Mutating a minibinder against the toxin CcdB

Our target is the toxin CcdB, from Pseudomonadota: MRCNAPRANGRPSLRRTAPSPTSSPHLLTDQFDVYANVGQNKNIPYVVVVQSKIFDAAPRRVVIPLVRKSTQSPTPSRVTPELTVAGHSVILQPLETTSVPLAVLNKPAGTLKDQGQLIIDALEELFTRSFG

Our starting design is a minibinder of 77 residues: MNSFFNFLLSPEEAEASVVTGFAELAAMMIHRLLKNGGRLSRRERLERIREIMKRAPMMRQKALSSIREYERAQRRR

Backbone model:
């Protein structure tokens, strides 16, 4: 092996593979990580981080709410796709995009990385076509 | 409508969060086109970047209007 020398040594940044529950030198999220919404609105159980990891040093994250699918929820569309989080159906709401302090993202609830293309497609549609 | 504010603490924080959020979202989409634009040519990427820059303020204003409507409702006591 190599400490830092022999093997494919890069940099010591490999130490970042160990998860840290809090207060690492850089509190990190990955793109498409999902966090539980700790607010009062039970119709929005989750938010998803869409910020690229090249901005990990920022103290805030761009999130999009995931509303619970119900008879009262908005009908899914290309810009508001239906997604699955931990077996639950939710609907992405890109027009409710916000920037939140990193500290409010403290209850991990999984990831939408395997569905990330649906999220990106929705954002591309929203930015390059009519609203609505 | 009020779901937006239940996630955020105050109308002023909500407005700042919307302004910052859409700016950061637009920057993310632009960066993606510059680095990972798939099979698009450079000219097609630049055209899409211009479209994002045109549309992001429109999306922001729509979201701000929703917040301001909520603020008006709160002022009616």

The site has two main parts. One is a target helix bearing Leu123, Glu124, Phe127 and Thr128. The other is a surface of strands and loops that includes Phe55, Val62 and the stretch from Leu95 to Val100. The binder meets them with an N-terminal loop and two helices. Every structure and every effect on binding here is a computational prediction, and none is measured.

Each trial mutates the baseline, meaning the best design so far, and is compared with it.

Trial 1 makes F7S and A56V, and the pair is predicted to be tolerated. In the binder's loop, Phe7 lies against the target's Asn37, Val47, Val63 and Val100, whereas serine meets only Gly39. On the second helix, valine grazes the target's Phe127 just as alanine does. The contacts don't explain why losing the ring costs so little. We keep the starting design.

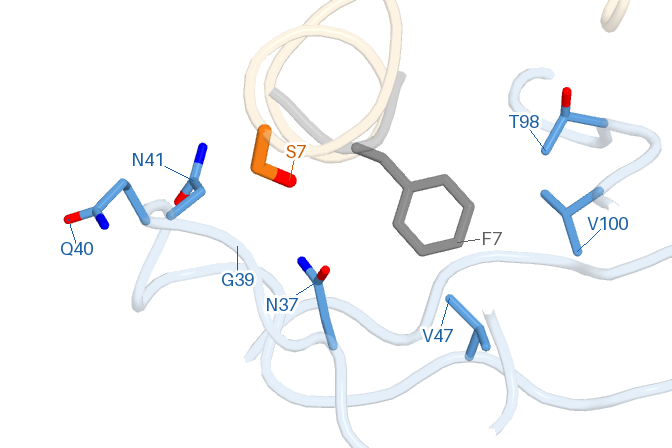
F7S, with the old side chain in gray, the new one in orange, and target residues including Asn37, Gly39, Val47 and Val100 in blue. Throughout, dashed lines are the polar contacts of just the one model drawn; the text goes by what most predictions agree on, which may be fewer bonds.

With M28L and A63Y in trial 2, computed binding goes down sharply. Met28, on the binder's first helix, rests on the target's Val50, while Ala63, on the second, just reaches the target's Leu95. The variant cannot be placed reliably. Branched leucine may fit less well than flexible methionine, or tyrosine may be too bulky.

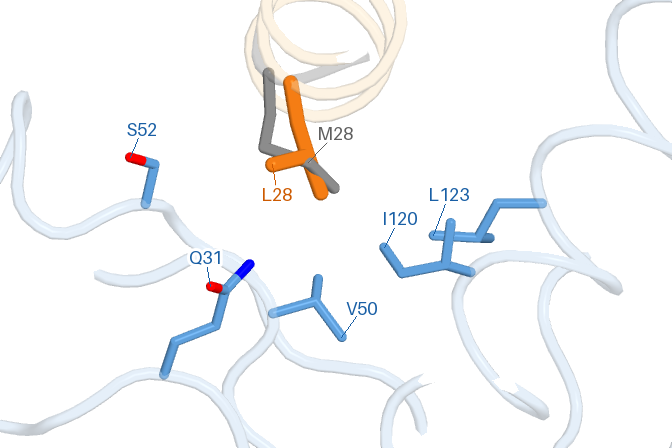
M28L, with target residues including Val50, Ser52, Ile120 and Leu123.

Trial 3, N6A with L8F, is predicted to be advantageous. Both sit in the binder's loop. Alanine gives up the contact between Asn6 and the target's Asn41. Leu8 has no consistent partner, but phenylalanine brushes the target's Thr98 and Ser99. The larger ring may help the loop settle on that strand, though either mutation could be responsible. Both enter the baseline.

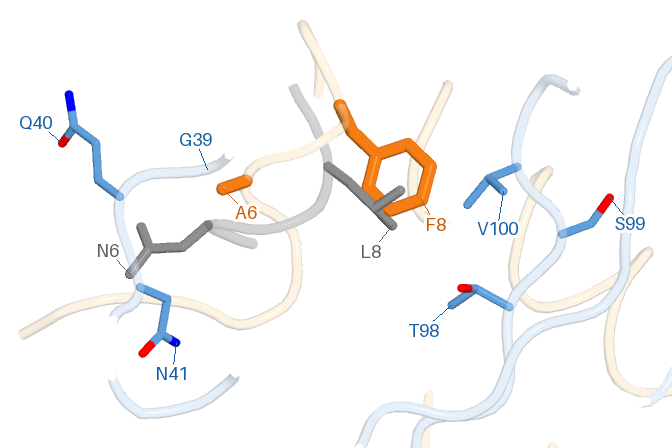
N6A and L8F, with target residues including Asn41, Thr98, Ser99 and Val100.

Trial 4 combines R55Y and A56P, which are predicted to be severely damaging. From the second helix, Arg55 hydrogen-bonds to the target backbone at Leu126, Phe127 and Arg129, and Ala56 lightly touches Phe127. We have no dependable pose for the variant. Arginine suits the exposed carbonyls at the end of a helix, and tyrosine probably cannot reproduce those bonds. Proline may also distort the binder's own helix.

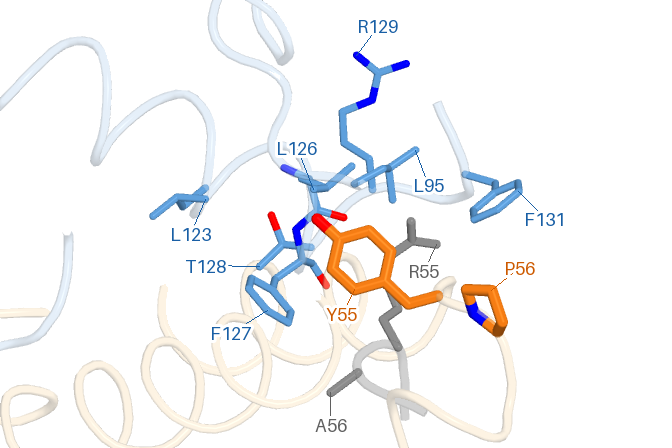
R55Y and A56P laid onto the earlier design's pose, with target residues including Leu126, Phe127, Thr128 and Arg129.

In trial 5, E24D and A26V send computed binding down. Both are on the first helix, where Glu24 lies against the target's Val62 and Ala26 against its Phe127. The new arrangement is uncertain. Aspartate may hold its charge awkwardly close to a nonpolar surface, and valine may crowd the aromatic ring. Both also favor a helix less than the residues they replace.

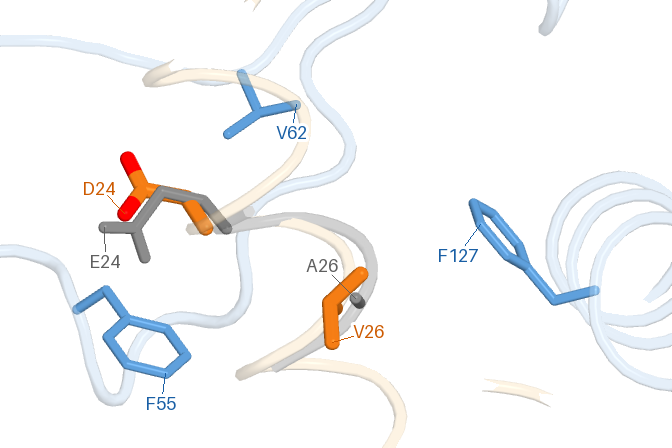
E24D and A26V, with the target's Phe55, Val62 and Phe127.

Trial 6 brings F4P and A63V, a combination predicted to be damaging. The binder's Phe4 nestles among the target's Ile44, Pro65, Glu96 and Thr98, while proline finds no lasting contact. Valine at binder position 63 keeps alanine's faint touch on the target's Leu95. The visible loss is in the loop, which proline may constrain, but we cannot rule out the valine.

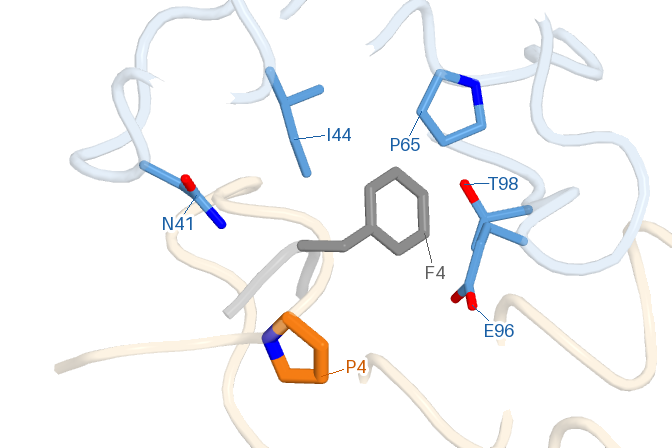
F4P, with target residues including Ile44, Pro65, Glu96 and Thr98.

Trial 7 is M28P alone, and computed binding goes down steeply. In this baseline, the binder's Met28 leans on the target's Ser52; with proline, no convincing complex emerges. Proline lacks the backbone hydrogen that a helix needs, so it probably disrupts the first helix as well as removing the methionine's packing.

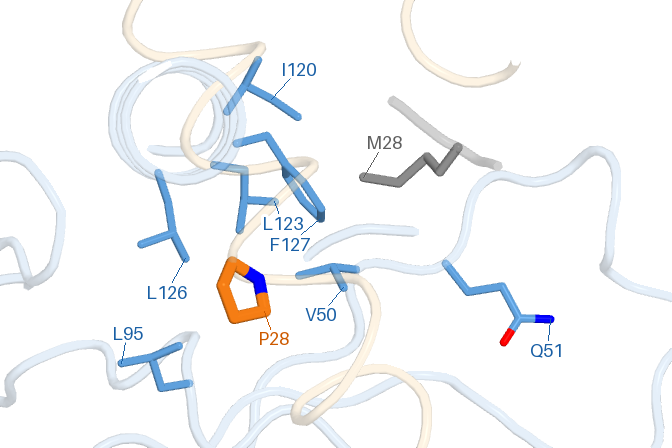
M28P laid onto the earlier design's pose, with target residues including Val50, Gln51, Ile120 and Leu123.

E24R and I52L, in trial 8, are predicted to be highly damaging. Beforehand, the binder's Glu24 contacts the target's Val62, and its Ile52 contacts the target's Phe127. Afterward, the binder's position is unresolved. A long, positive arginine may be unwelcome near the target's Arg60, and leucine's different branching may spoil the fit against Phe127.

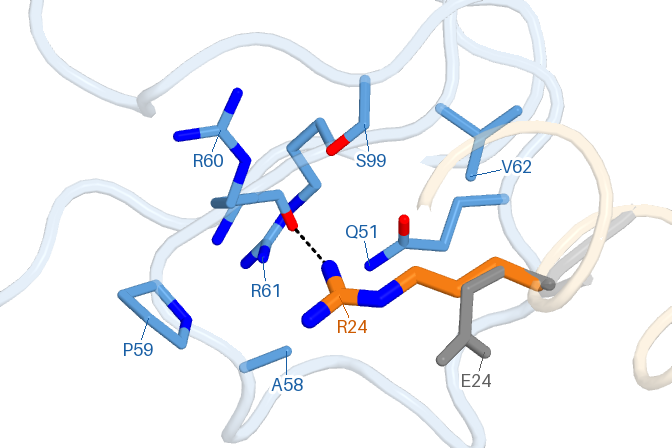
E24R, with target residues including Arg60, Arg61, Val62 and Ser99.

Trial 9 introduces M29F and H31D, and computed binding goes a long way down. On the first helix, Met29 fits against the target's Leu123, Glu124 and Phe127, and His31 against its Ile54. The variant gives no contacts we can trust. Plausibly, a rigid ring cannot follow the surface as methionine does, or aspartate's charge is a poor neighbor for isoleucine.

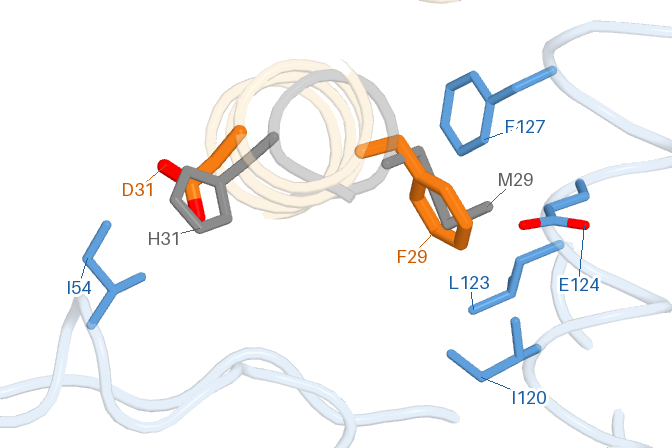
M29F and H31D, with target residues including Ile54, Leu123, Glu124 and Phe127.

In trial 10, F5W is predicted to be tolerated. The binder's Phe5 rests on the target's Thr98, whereas tryptophan, whose ring carries a donor, hydrogen-bonds to Glu96. Next door, the binder's Phe4 leaves Glu96 for the target's Val47 and Val63. The loop seems to trade one set of contacts for a comparable one, and the baseline stays.

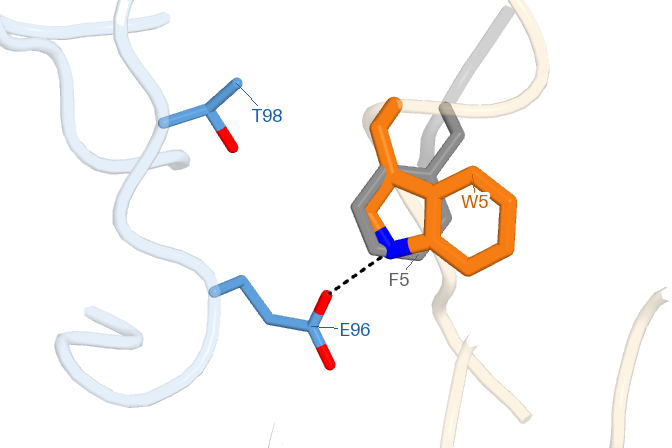
F5W, with the target's Glu96 and Thr98.

Trial 11, F4N, leaves computed binding about level. The ring's packing on the target's Ile44, Pro65, Glu96 and Thr98 gives way to a backbone hydrogen bond to Glu96, and the binder's Phe5 loses Thr98. So the ring appears dispensable, which suggests that the loss in trial 6 comes from proline itself or from A63V. F4N is not carried forward.

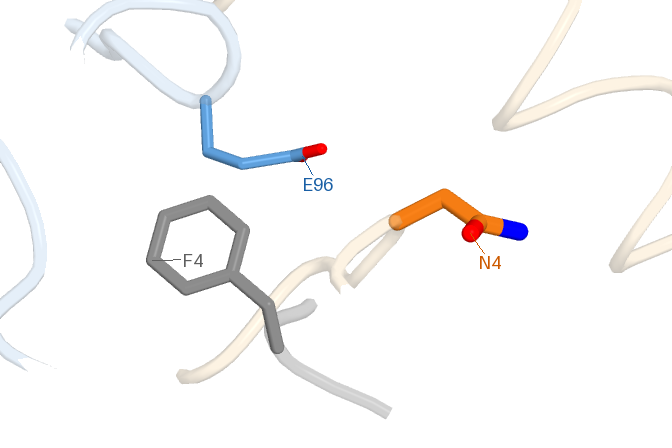
F4N, with the old binder laid onto the new pose beside the target's Glu96.

Trial 12 makes E51R, and computed binding goes up. On the second helix, Glu51 only skims the target's Phe127 and Thr128. Arginine lies against Thr128 and hydrogen-bonds to its backbone, and the binder's Ile52 gains contact with Thr128 too. The likely reason is that arginine has the reach and the donors to engage a backbone carbonyl, which glutamate lacks. E51R joins the baseline.

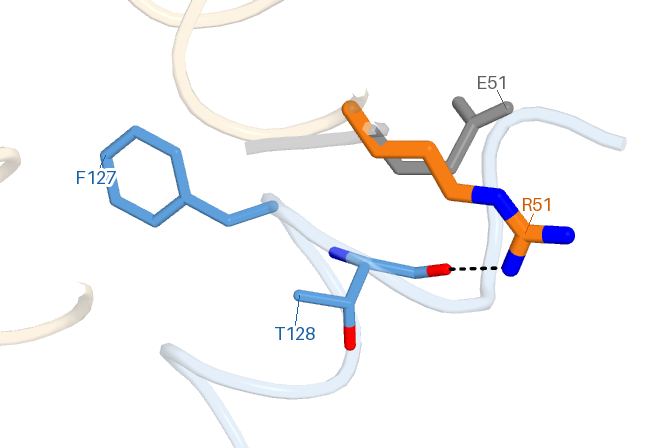
E51R, with the target's Phe127 and Thr128.

Trial 13 pairs S17G with E24T on the first helix, and is predicted to be strongly advantageous. Glycine gives up serine's side-chain hydrogen bonds to the target's Arg60 and Ser99, keeps the backbone-to-backbone bond with Ser99, and adds a backbone bond to Thr98. Threonine loses glutamate's hydrogen bond to Ser99, but touches the target's Phe55 as well as Val62.

Other contacts shift too. The binder's Phe22, Met28 and Arg51 gain the target's Phe127, Val50 and Arg129, respectively, while its Phe4, Leu25 and Arg32 lose the target's Pro65, Val62 and Ile120. Glycine may let the backbone sit more comfortably against the strand, and uncharged threonine may suit the nonpolar patch better than glutamate, aspartate or arginine. We cannot divide the credit, and both are carried forward.

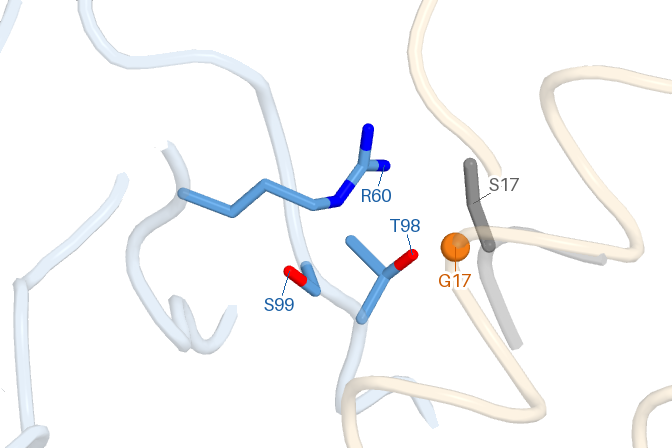
S17G, with the target's Arg60, Thr98 and Ser99.

M58I, in trial 14, is predicted to be neutral. Neither methionine nor isoleucine holds a steady contact with the target from this spot on the second helix, so there is probably little to gain or lose. The baseline keeps methionine.

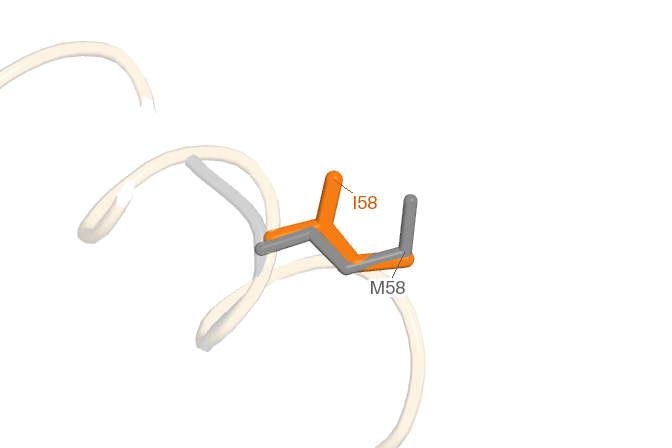
M58I, with no target residue close enough to be drawn.

In trial 15, N2E leaves computed binding essentially unchanged. Near the binder's N-terminus, Asn2 grazes the target's Ile44, and glutamate has no regular partner. That marginal contact seems to matter little, and the mutation is not kept.

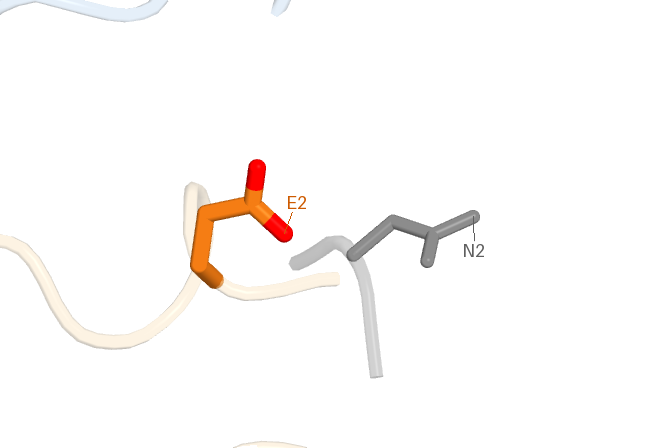
N2E, with the old binder laid onto the new pose and no target residue near enough to draw.

Trial 16 makes G21L and A56W, and the prediction is that they are very damaging. The binder's Gly21 sits just off the target's Val62, Thr97, Thr98 and Ser99, and its Ala56 now rests on the target's Phe127. The variant has no well-defined placement. Leucine may wedge the first helix away from the strand, or tryptophan may overfill a space that accepts valine in trial 1.

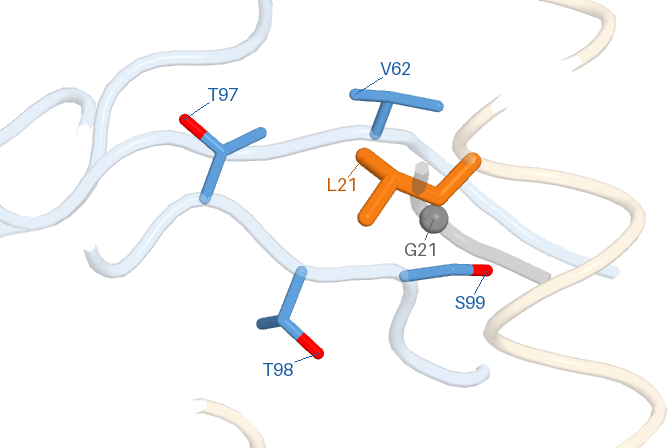
G21L, with the target's Val62, Thr97, Thr98 and Ser99.

Trial 17, F4A, is predicted to be tolerated. Phe4 lies against the target's Glu96, and alanine makes a backbone hydrogen bond to it instead, as asparagine does in trial 11. The binder's Phe8 loses the target's Thr98, while its Arg55 gains a bond to the backbone of the target's Phe127. Again the ring looks optional, and the baseline stands.

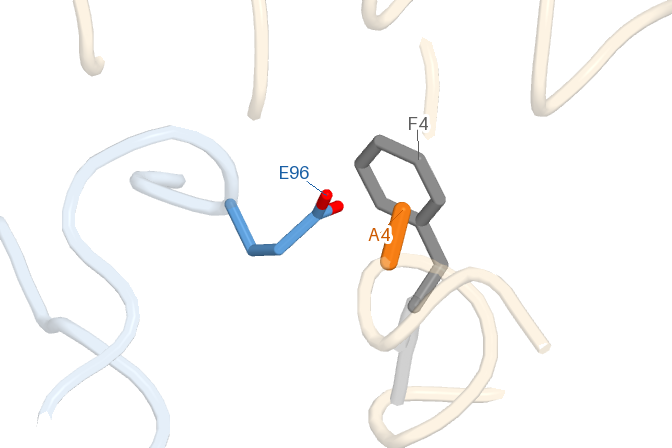
F4A, with the target's Glu96.

With N36Q and M58I in trial 18, computed binding holds about steady. Neither position, on the first and second helix respectively, engages the target consistently before or after. The binder's Phe8 loses contact with the target's Thr98 at no evident cost. Neither mutation is adopted.

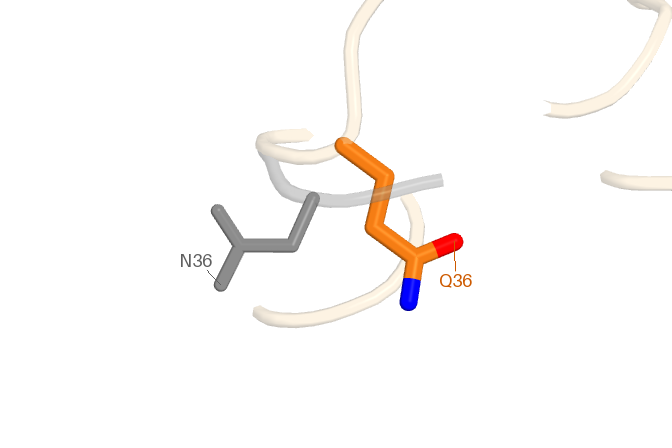
N36Q, with no target residue close enough to be drawn.

The best design overall is therefore the one from trial 13, carrying N6A, L8F, S17G, E24T and E51R. Its predicted binding is far better than that of the starting design, and its interface is modelled with confidence.

Here is its sequence: MNSFFAFFLSPEEAEAGVVTGFATLAAMMIHRLLKNGGRLSRRERLERIRRIMKRAPMMRQKALSSIREYERAQRRR

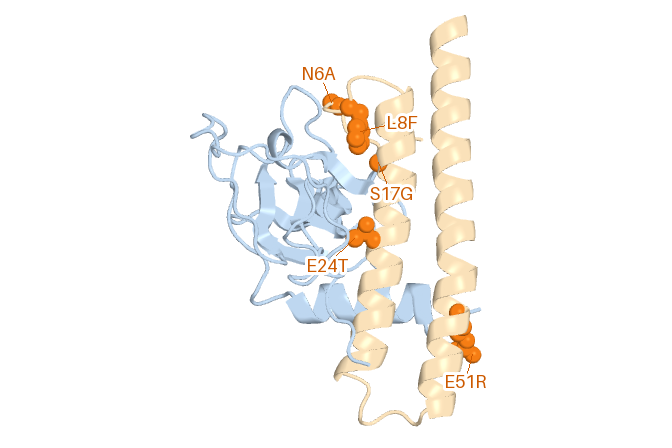
The whole final complex, with the target in pale blue, the binder in pale orange, and the side chains that differ from the start as orange spheres.

So what does this target want from a binder? The predictions favor a nonpolar core around the target's Phe127, supplied here by the binder's Phe22, Leu25, Met29, Ile52, Ala56 and Met59. Beside that core, they favor arginines at binder positions 51 and 55, which hydrogen-bond to the backbone where the target helix ends. The binder's Arg32 adds a salt bridge to the target's Glu124, though no trial tests it.

Along the first helix, the favored combination is glycine at 17, bonding through its backbone to the target's Thr98 and Ser99, glycine at 21, and a small, uncharged threonine at 24 against the target's Phe55 and Val62. The binder's Met28 and His31 extend the packing to the target's Val50 and Ile54. The loop is more forgiving: the predictions prefer Ala6 together with Phe8, but do not require a ring at position 4.

They argue against proline in the helices, most clearly at binder position 28. With less certainty, because these mutations come in pairs, they also argue against proline at 4, large side chains at 21, 56 and 63, charge at 24, a ring at 29, aspartate at 31, and giving up the arginine at 55.